# Shaping a nanobody against an MTTase N-terminal domain

The target is the MTTase N-terminal domain of a probable threonylcarbamoyladenosine tRNA methylthiotransferase from Pyrococcus horikoshii.

Target sequence: VKVYIENYGCARNRADGEIMAALLYLSGHEIVESPEESEIVVVNSCAVKDPTERKIARRIRELLDNGKKVIVTGCLPHVNPDVIDERVSAILGVKSIDRIVQAVEYAMR

Starting nanobody (VHH): QLQLVESGGGLVQAGGSMRLSCAASRNSSRFVMGWHRQAPGKQRELVAKIFRDYIVYADSVKGRFTISRDNTKNTVYLQMNSLKVEDTAVYYCAAFRFSISKEYWGQGTQVTVSS

Predicted structure:
């Protein structure tokens, strides 16, 4: 499956994105360089309030409206789960990023 | 920028064991490390991959081969047991890291299994 990882936030969050990419690559999935090439977008956020949170919520909606499957990871689910569009395929908190492969496989049915 | 050097290959009798090593020239802890092999006339195929505690094996070697790594030595190992003639191939060490979209390959080491 072609997966794009969209990272928002700090160096720690980028490191989590690298871990998820490595796990997906290990499992035979393809990490692509753009959301257009992908079937699934992982939105990985070191979530904060204010404009960044609103930007991420809007981006999730945009991806879903464009027919992408979306998995939300990182801090946003812990900080403000109510802003996450109900149509996302899976939500992983910071302690669950090691489950990204199962989430991608679930999103694909 | 990352150099990979395989060692440990050679000739071994069927049913025997052999251990390959792959030394990386720098810290490889953020890389997915792995072994691939290419038999004469065949396409290169995955043997095993490792990242942290996560491991994947090709079906043809599962139960016989074990991949491991020592991050303090920047080295990945492939323990090959119950070797078969069909395991004869050049074995390549590989490393991949997403943040730089780069695959690095070693020069390969020959493993020949005689009956």
């Amino acid at each position: 499956v072609k997966v794009y990882i969209e990272n928002y936030g700090c160096a720690r969050n980028r490191a989590d994105g690298e871990i998820m990419a490595a796990l997906l690559y290990l499992s035979g999935h393809e990490i692509v360089e753009s959301p257009e090439e992908s079937e699934i977008v992982v939105v990985n956020s070191c979530a904060v309030k204010d404009p960044t949170e609103r930007k991420i919520a809007r981006r999730i909606r945009e991806l879903l409206d464009n027919g992408k499957k979306v998995i939300v990871t990182g801090c946003l689910p812990h900080v403000n789960p109510d802003v996450i569009d109900e149509r996302v395929s899976a939500i992983l908190g910071v302690k669950s990023i090691d489950r990204i492969v199962q989430a991608v496989e679930y999103a694909m049915r | 920028q990352l150099q990979l050097v395989e060692s440990g290959g050679g000739l071994v009798q069927a049913g025997g064991s052999m251990r390959l090593s792959c030394a990386a020239s720098r810290n490889s802890s953020r890389f997915v490390m792995g072994w691939h092999r290419q038999a004469p006339g065949k396409q290169r195929e995955l043997v095993a991959k490792i990242f942290r505690d996560y491991i994947v094996y090709a079906d043809s070697v599962k139960g016989r081969f074990t991949i491991s790594r020592d991050n303090t030595k920047n080295t990945v190992y492939l323990q090959m047991n119950s070797l078969k003639v069909e395991d004869t191939a050049v074995y390549y060490c590989a490393a991949f890291r997403f943040s730089i979209s780069k695959e690095y390959w070693g020069q390969g080491t020959q493993v020949t299994v005689s009956s």

Numbering runs sequentially along each chain, with no antibody scheme. The site centres on a target helix carrying acidic E18 and a largely hydrophobic surface of I19, A21, A22, L23, Y25 and L26. Nearby lie the target's strand residues I5 and N7 and loop residues I31 and D98. All three of the nanobody's binding loops, the CDRs, meet this helix.

None of these binders has been made or tested, so every structure and outcome is a prediction. Each round mutates the baseline, the best design so far, and is judged against it.

## Round 1: R52W

Would the nanobody bind better or worse after R52W?

Prediction: Worse, apparently. In CDR2, R52 only grazes target I19, and the tryptophan variant cannot be placed with confidence. A rigid double ring may not fit where flexible arginine does.

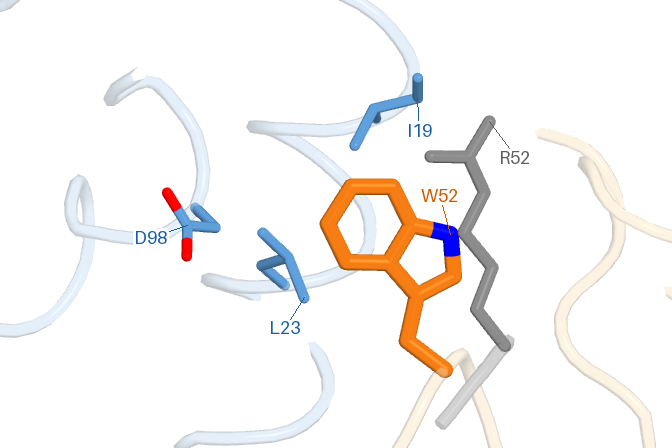
R52W near target I19, L23 and D98, with the old side chain gray, the new one orange and target residues blue. Each close-up shows one of several predicted models, with close polar atoms joined by dashes; only those that persist from model to model count as bonds in the text.

## Round 2: F51W

Does F51W improve binding to the target?

Prediction: No, it makes binding worse. F51 in CDR2 rests against target I19 and A22, while tryptophan yields no reliable pose. Phenylalanine probably already fills the space against the helix.

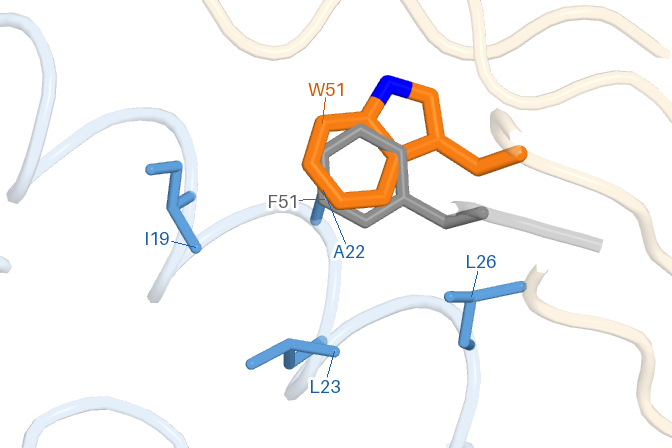
F51W beside target I19, A22, L23 and L26.

## Round 3: Y54E

True or false: with Y54E, the nanobody no longer binds as well as the baseline.

Prediction: True, it binds less well. The ring of CDR2's Y54 lies against target L23. Glutamate's placement is uncertain, but a charged carboxylate is likely a poor partner for leucine.

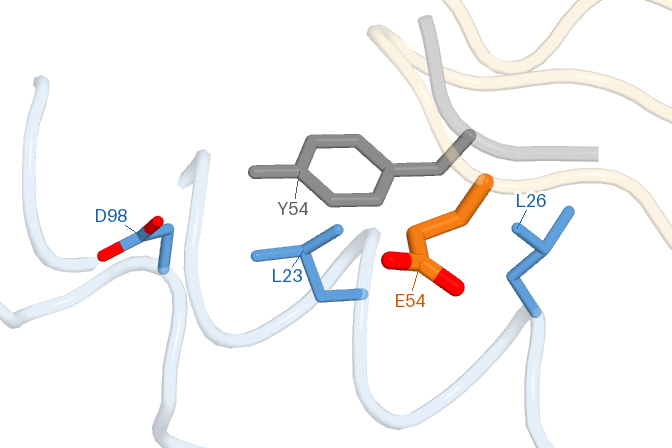
Y54E with target L23, L26 and D98.

## Round 4: R30D

If we introduce R30D, should we expect the binder to improve?

Prediction: No, expect no meaningful change. R30 in CDR1 just brushes target E18, and aspartate holds no lasting contact. Binder R97 also loses its salt bridge to E18, which suggests that this pairing is not decisive here. We keep the starting design.

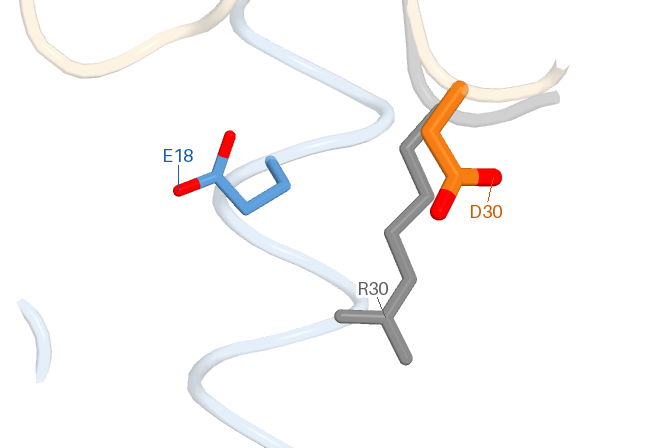
R30D and target E18.

## Round 5: F98Y

Is F98Y harmful or helpful to the complex?

Prediction: Helpful. F98 in CDR3 nestles against target A21 and I31. Tyrosine keeps both contacts, adds packing against target E18 and hydrogen-bonds to the backbone of target I5. Its hydroxyl seems to supply a polar anchor without sacrificing the ring's fit. F98Y enters the baseline.

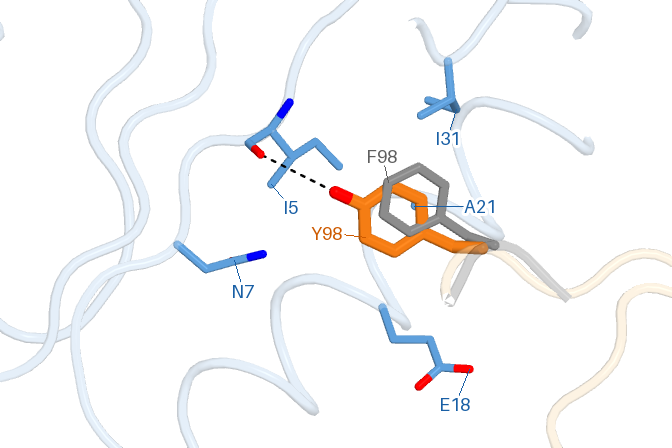
F98Y among target I5, N7, E18, A21 and I31.

## Round 6: V56W

Would binding be better or worse after V56W?

Prediction: Far worse, apparently. Both side chains at this CDR2 position touch target L26, so the contacts alone do not explain the drop. Tryptophan's bulk may keep the loop from seating comfortably.

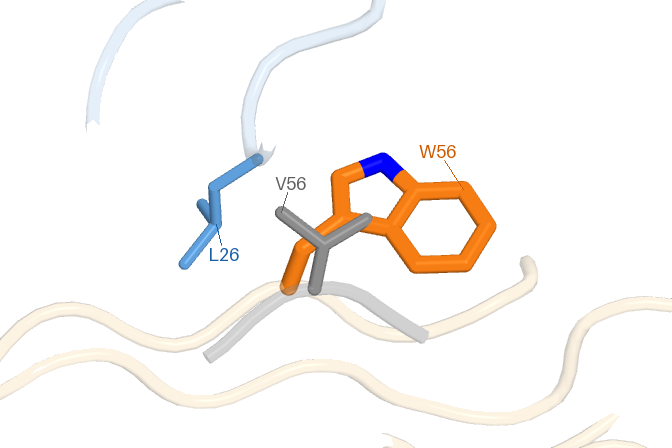
V56W next to target L26.

## Round 7: F96V

Does F96V improve binding?

Prediction: No, it weakens it. Valine still meets target Y25, as F96 does, but neighbouring CDR3 contacts shift. Binder R97 stops packing against target E18, and binder Y98 trades E18 and A21 for Y25. Binder K49 gains packing on Y25 and S99 a hydrogen bond to E18, seemingly too little to compensate. A large ring at 96 may brace the loop.

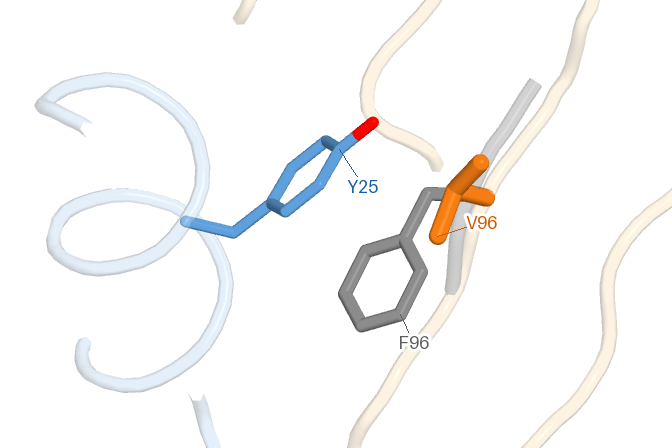
F96V beside target Y25.

## Round 8: Y54D+R97Y+S101N

True or false: with Y54D+R97Y+S101N, binding falls short of the baseline.

Prediction: True, it binds less well. Y54 covers target L23 and L26, which aspartate scarcely reaches. In CDR3, R97Y gives up packing and a salt bridge with target E18, while S101N turns a glancing contact with target E33 into packing and a hydrogen bond. Binder F51, F96 and Y98 also gain contacts. The losses presumably outweigh the gains, though we cannot blame any single mutation.

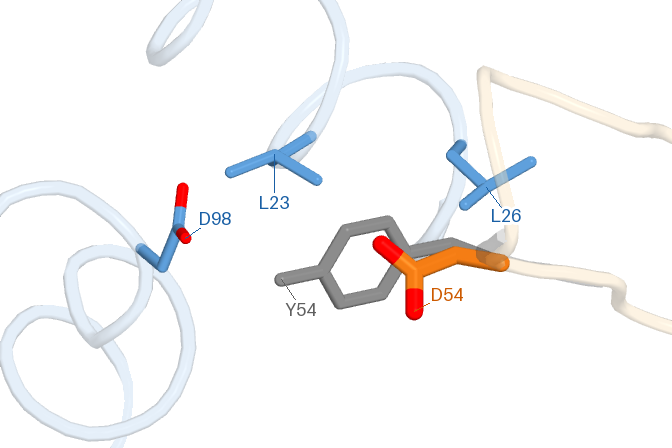
Y54D with target L23, L26 and D98.

## Round 9: S28I+S101G+K102R

If we introduce S28I+S101G+K102R, should we expect a better binder?

Prediction: Yes, improvement is expected. Positions 28 in CDR1 and 102 in CDR3 make no stable target contact before or after, and 101 still only skims target E33. Binder K49 gains packing against target Y25, but the contacts offer little explanation. An effect on loop shape is possible. All three mutations carry forward.

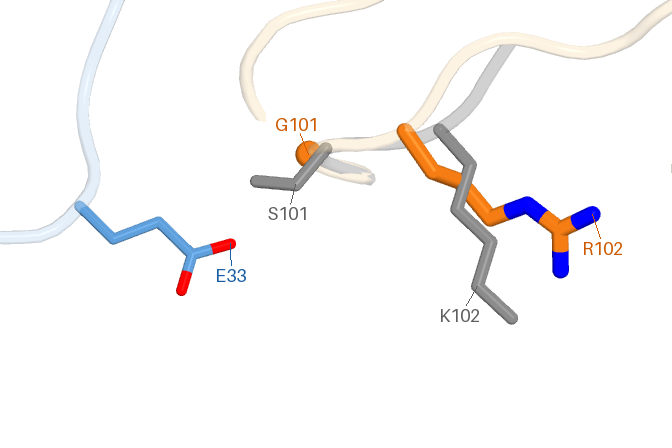
S101G and K102R with target E33.

## Round 10: V56I

Is V56I harmful or helpful?

Prediction: Neither; it is roughly neutral. Isoleucine leans on target L26 just as valine does, and its extra carbon appears to add nothing useful. V56 stays.

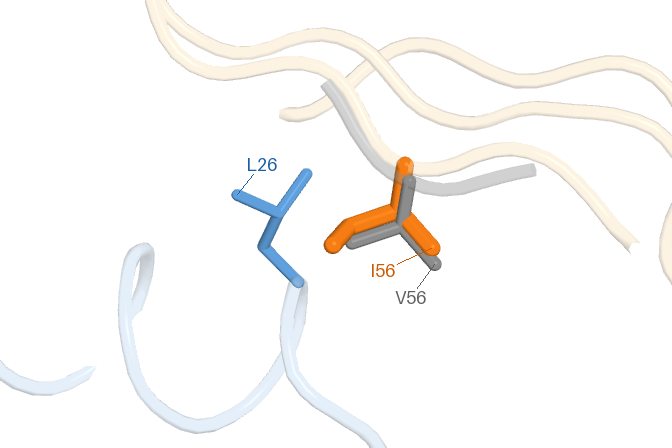
V56I beside target L26.

## Round 11: I28S+I55T+V56A

Would the nanobody bind better or worse after I28S+I55T+V56A?

Prediction: Neither, it should be similar. Position 28 still has no steady partner, 55 in CDR2 still grazes target L26, and alanine at 56 keeps packing against that leucine. This hints that I28 is dispensable to the earlier gain, although effects could cancel. The baseline stands.

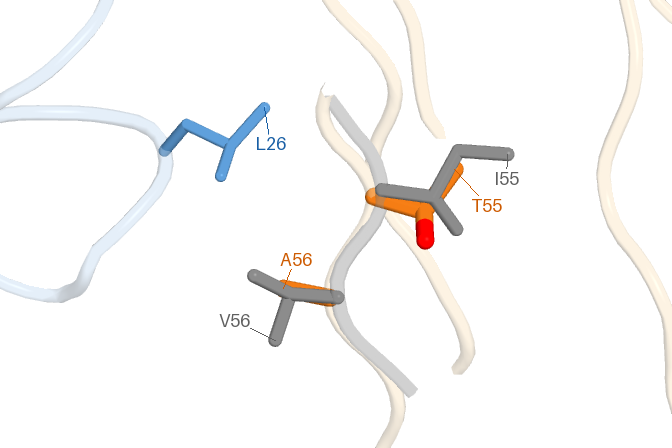
V56A and I55T near target L26.

## Round 12: Y54F+I55M+Y98K

Does Y54F+I55M+Y98K improve binding to the target?

Prediction: No, it makes binding worse. F54 preserves the packing on target L23 and L26, while M55 loses a marginal touch on L26. K98 still reaches target A21 and I31 but gives up the I5 hydrogen bond and E18 packing. Binder F51 gains contact with L26, and S99 a backbone hydrogen bond to E18. Losing tyrosine's anchor at 98 is a plausible cause, but this round does not isolate it.

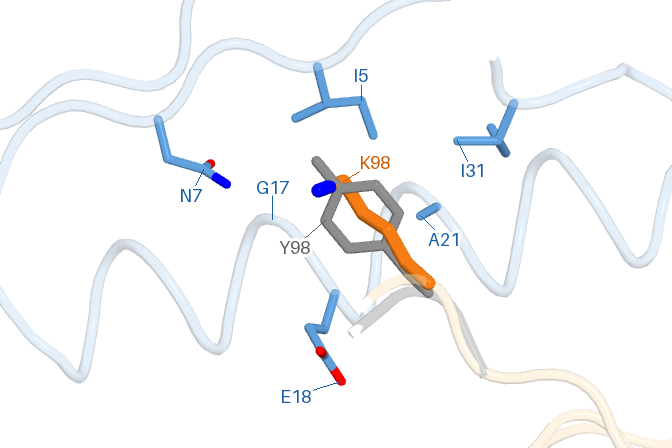
Y98K among target I5, N7, E18, A21 and I31.

## Round 13: V56A

True or false: with V56A alone, the nanobody no longer binds as well as the baseline.

Prediction: False; it binds just as well. Alanine retains valine's contact with target L26. Position 56 appears to accept small and medium aliphatic side chains equally, though not tryptophan. We keep valine.

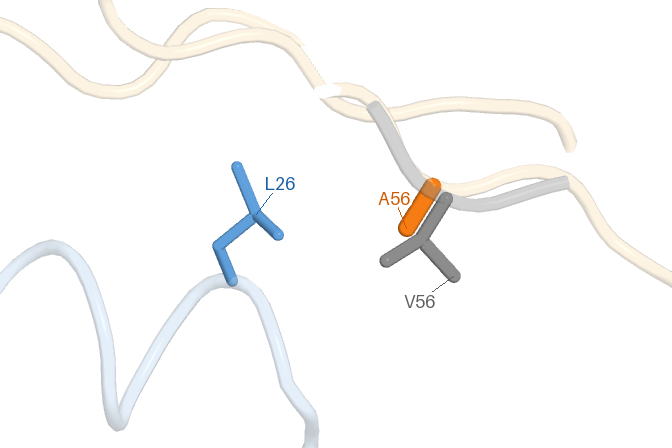
V56A next to target L26.

## Round 14: I55T

If we introduce I55T alone, should we expect improvement?

Prediction: No, expect little change. The faint contact between I55 and target L26 disappears with the smaller, more polar threonine, so it probably contributes little. The baseline keeps I55.

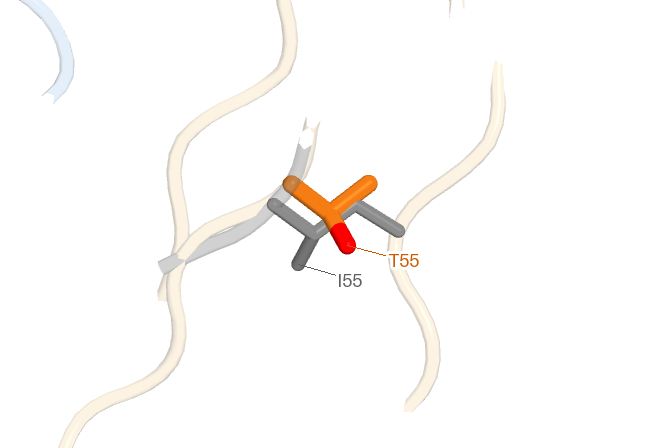
I55T, with no target residue near enough to draw.

## Round 15: R97N+Y98L+S99Y

Is R97N+Y98L+S99Y harmful or helpful to the complex?

Prediction: Very harmful. In the baseline, all three CDR3 residues engage target E18: R97 through a salt bridge, Y98 through packing and S99 through a hydrogen bond. Y98 also holds target I5, A21 and I31. The variant has no dependable pose, perhaps because this network goes all at once, and we cannot apportion the damage.

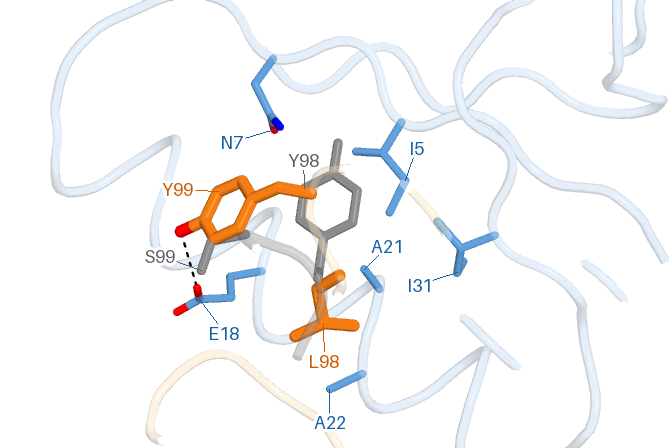
Y98L and S99Y with target I5, N7, E18, A21, A22 and I31.

## Round 16: F96W

Would binding be better or worse after F96W?

Prediction: Better. Where F96 in CDR3 meets only target Y25, tryptophan spans A21, Y25 and I31, and binder Y98 gains a hydrogen bond to target N7. Together with valine's decline, this suggests that a broader ring fills the hydrophobic patch and helps position its neighbours. F96W joins the baseline.

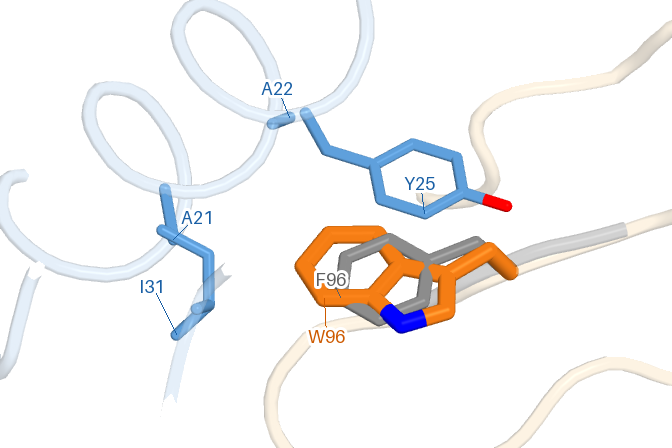
F96W among target A21, A22, Y25 and I31.

## What the target wants

The best design carries S28I+F96W+F98Y+S101G+K102R. It is predicted to bind far better than the start, with moderate confidence in the modelled interface.

Final sequence: QLQLVESGGGLVQAGGSMRLSCAASRNISRFVMGWHRQAPGKQRELVAKIFRDYIVYADSVKGRFTISRDNTKNTVYLQMNSLKVEDTAVYYCAAWRYSIGREYWGQGTQVTVSS

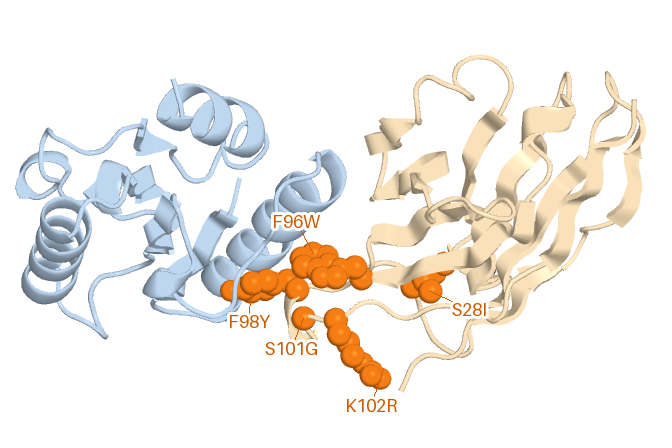
The final complex, with the target pale blue, the binder pale orange and side chains that differ from the start as orange spheres.

The predictions favor two aromatic anchors in CDR3: tryptophan at 96 across target A21, Y25 and I31, and tyrosine at 98, which combines packing with hydrogen bonds to target N7 and the I5 backbone. Beside them, binder R97 pairs with target E18, although that bridge alone seems expendable. Binder V32, K49 and E103, never varied here, surround target Y25.

In CDR2, the predictions favor keeping F51, R52 and the ring of Y54 along target I19, A22, L23 and L26, with alanine, valine or isoleucine at binder position 56. They argue against tryptophan at 51, 52 or 56, an acidic residue at 54, shrinking 96 to valine, and stripping the contacts of 97 to 99 together.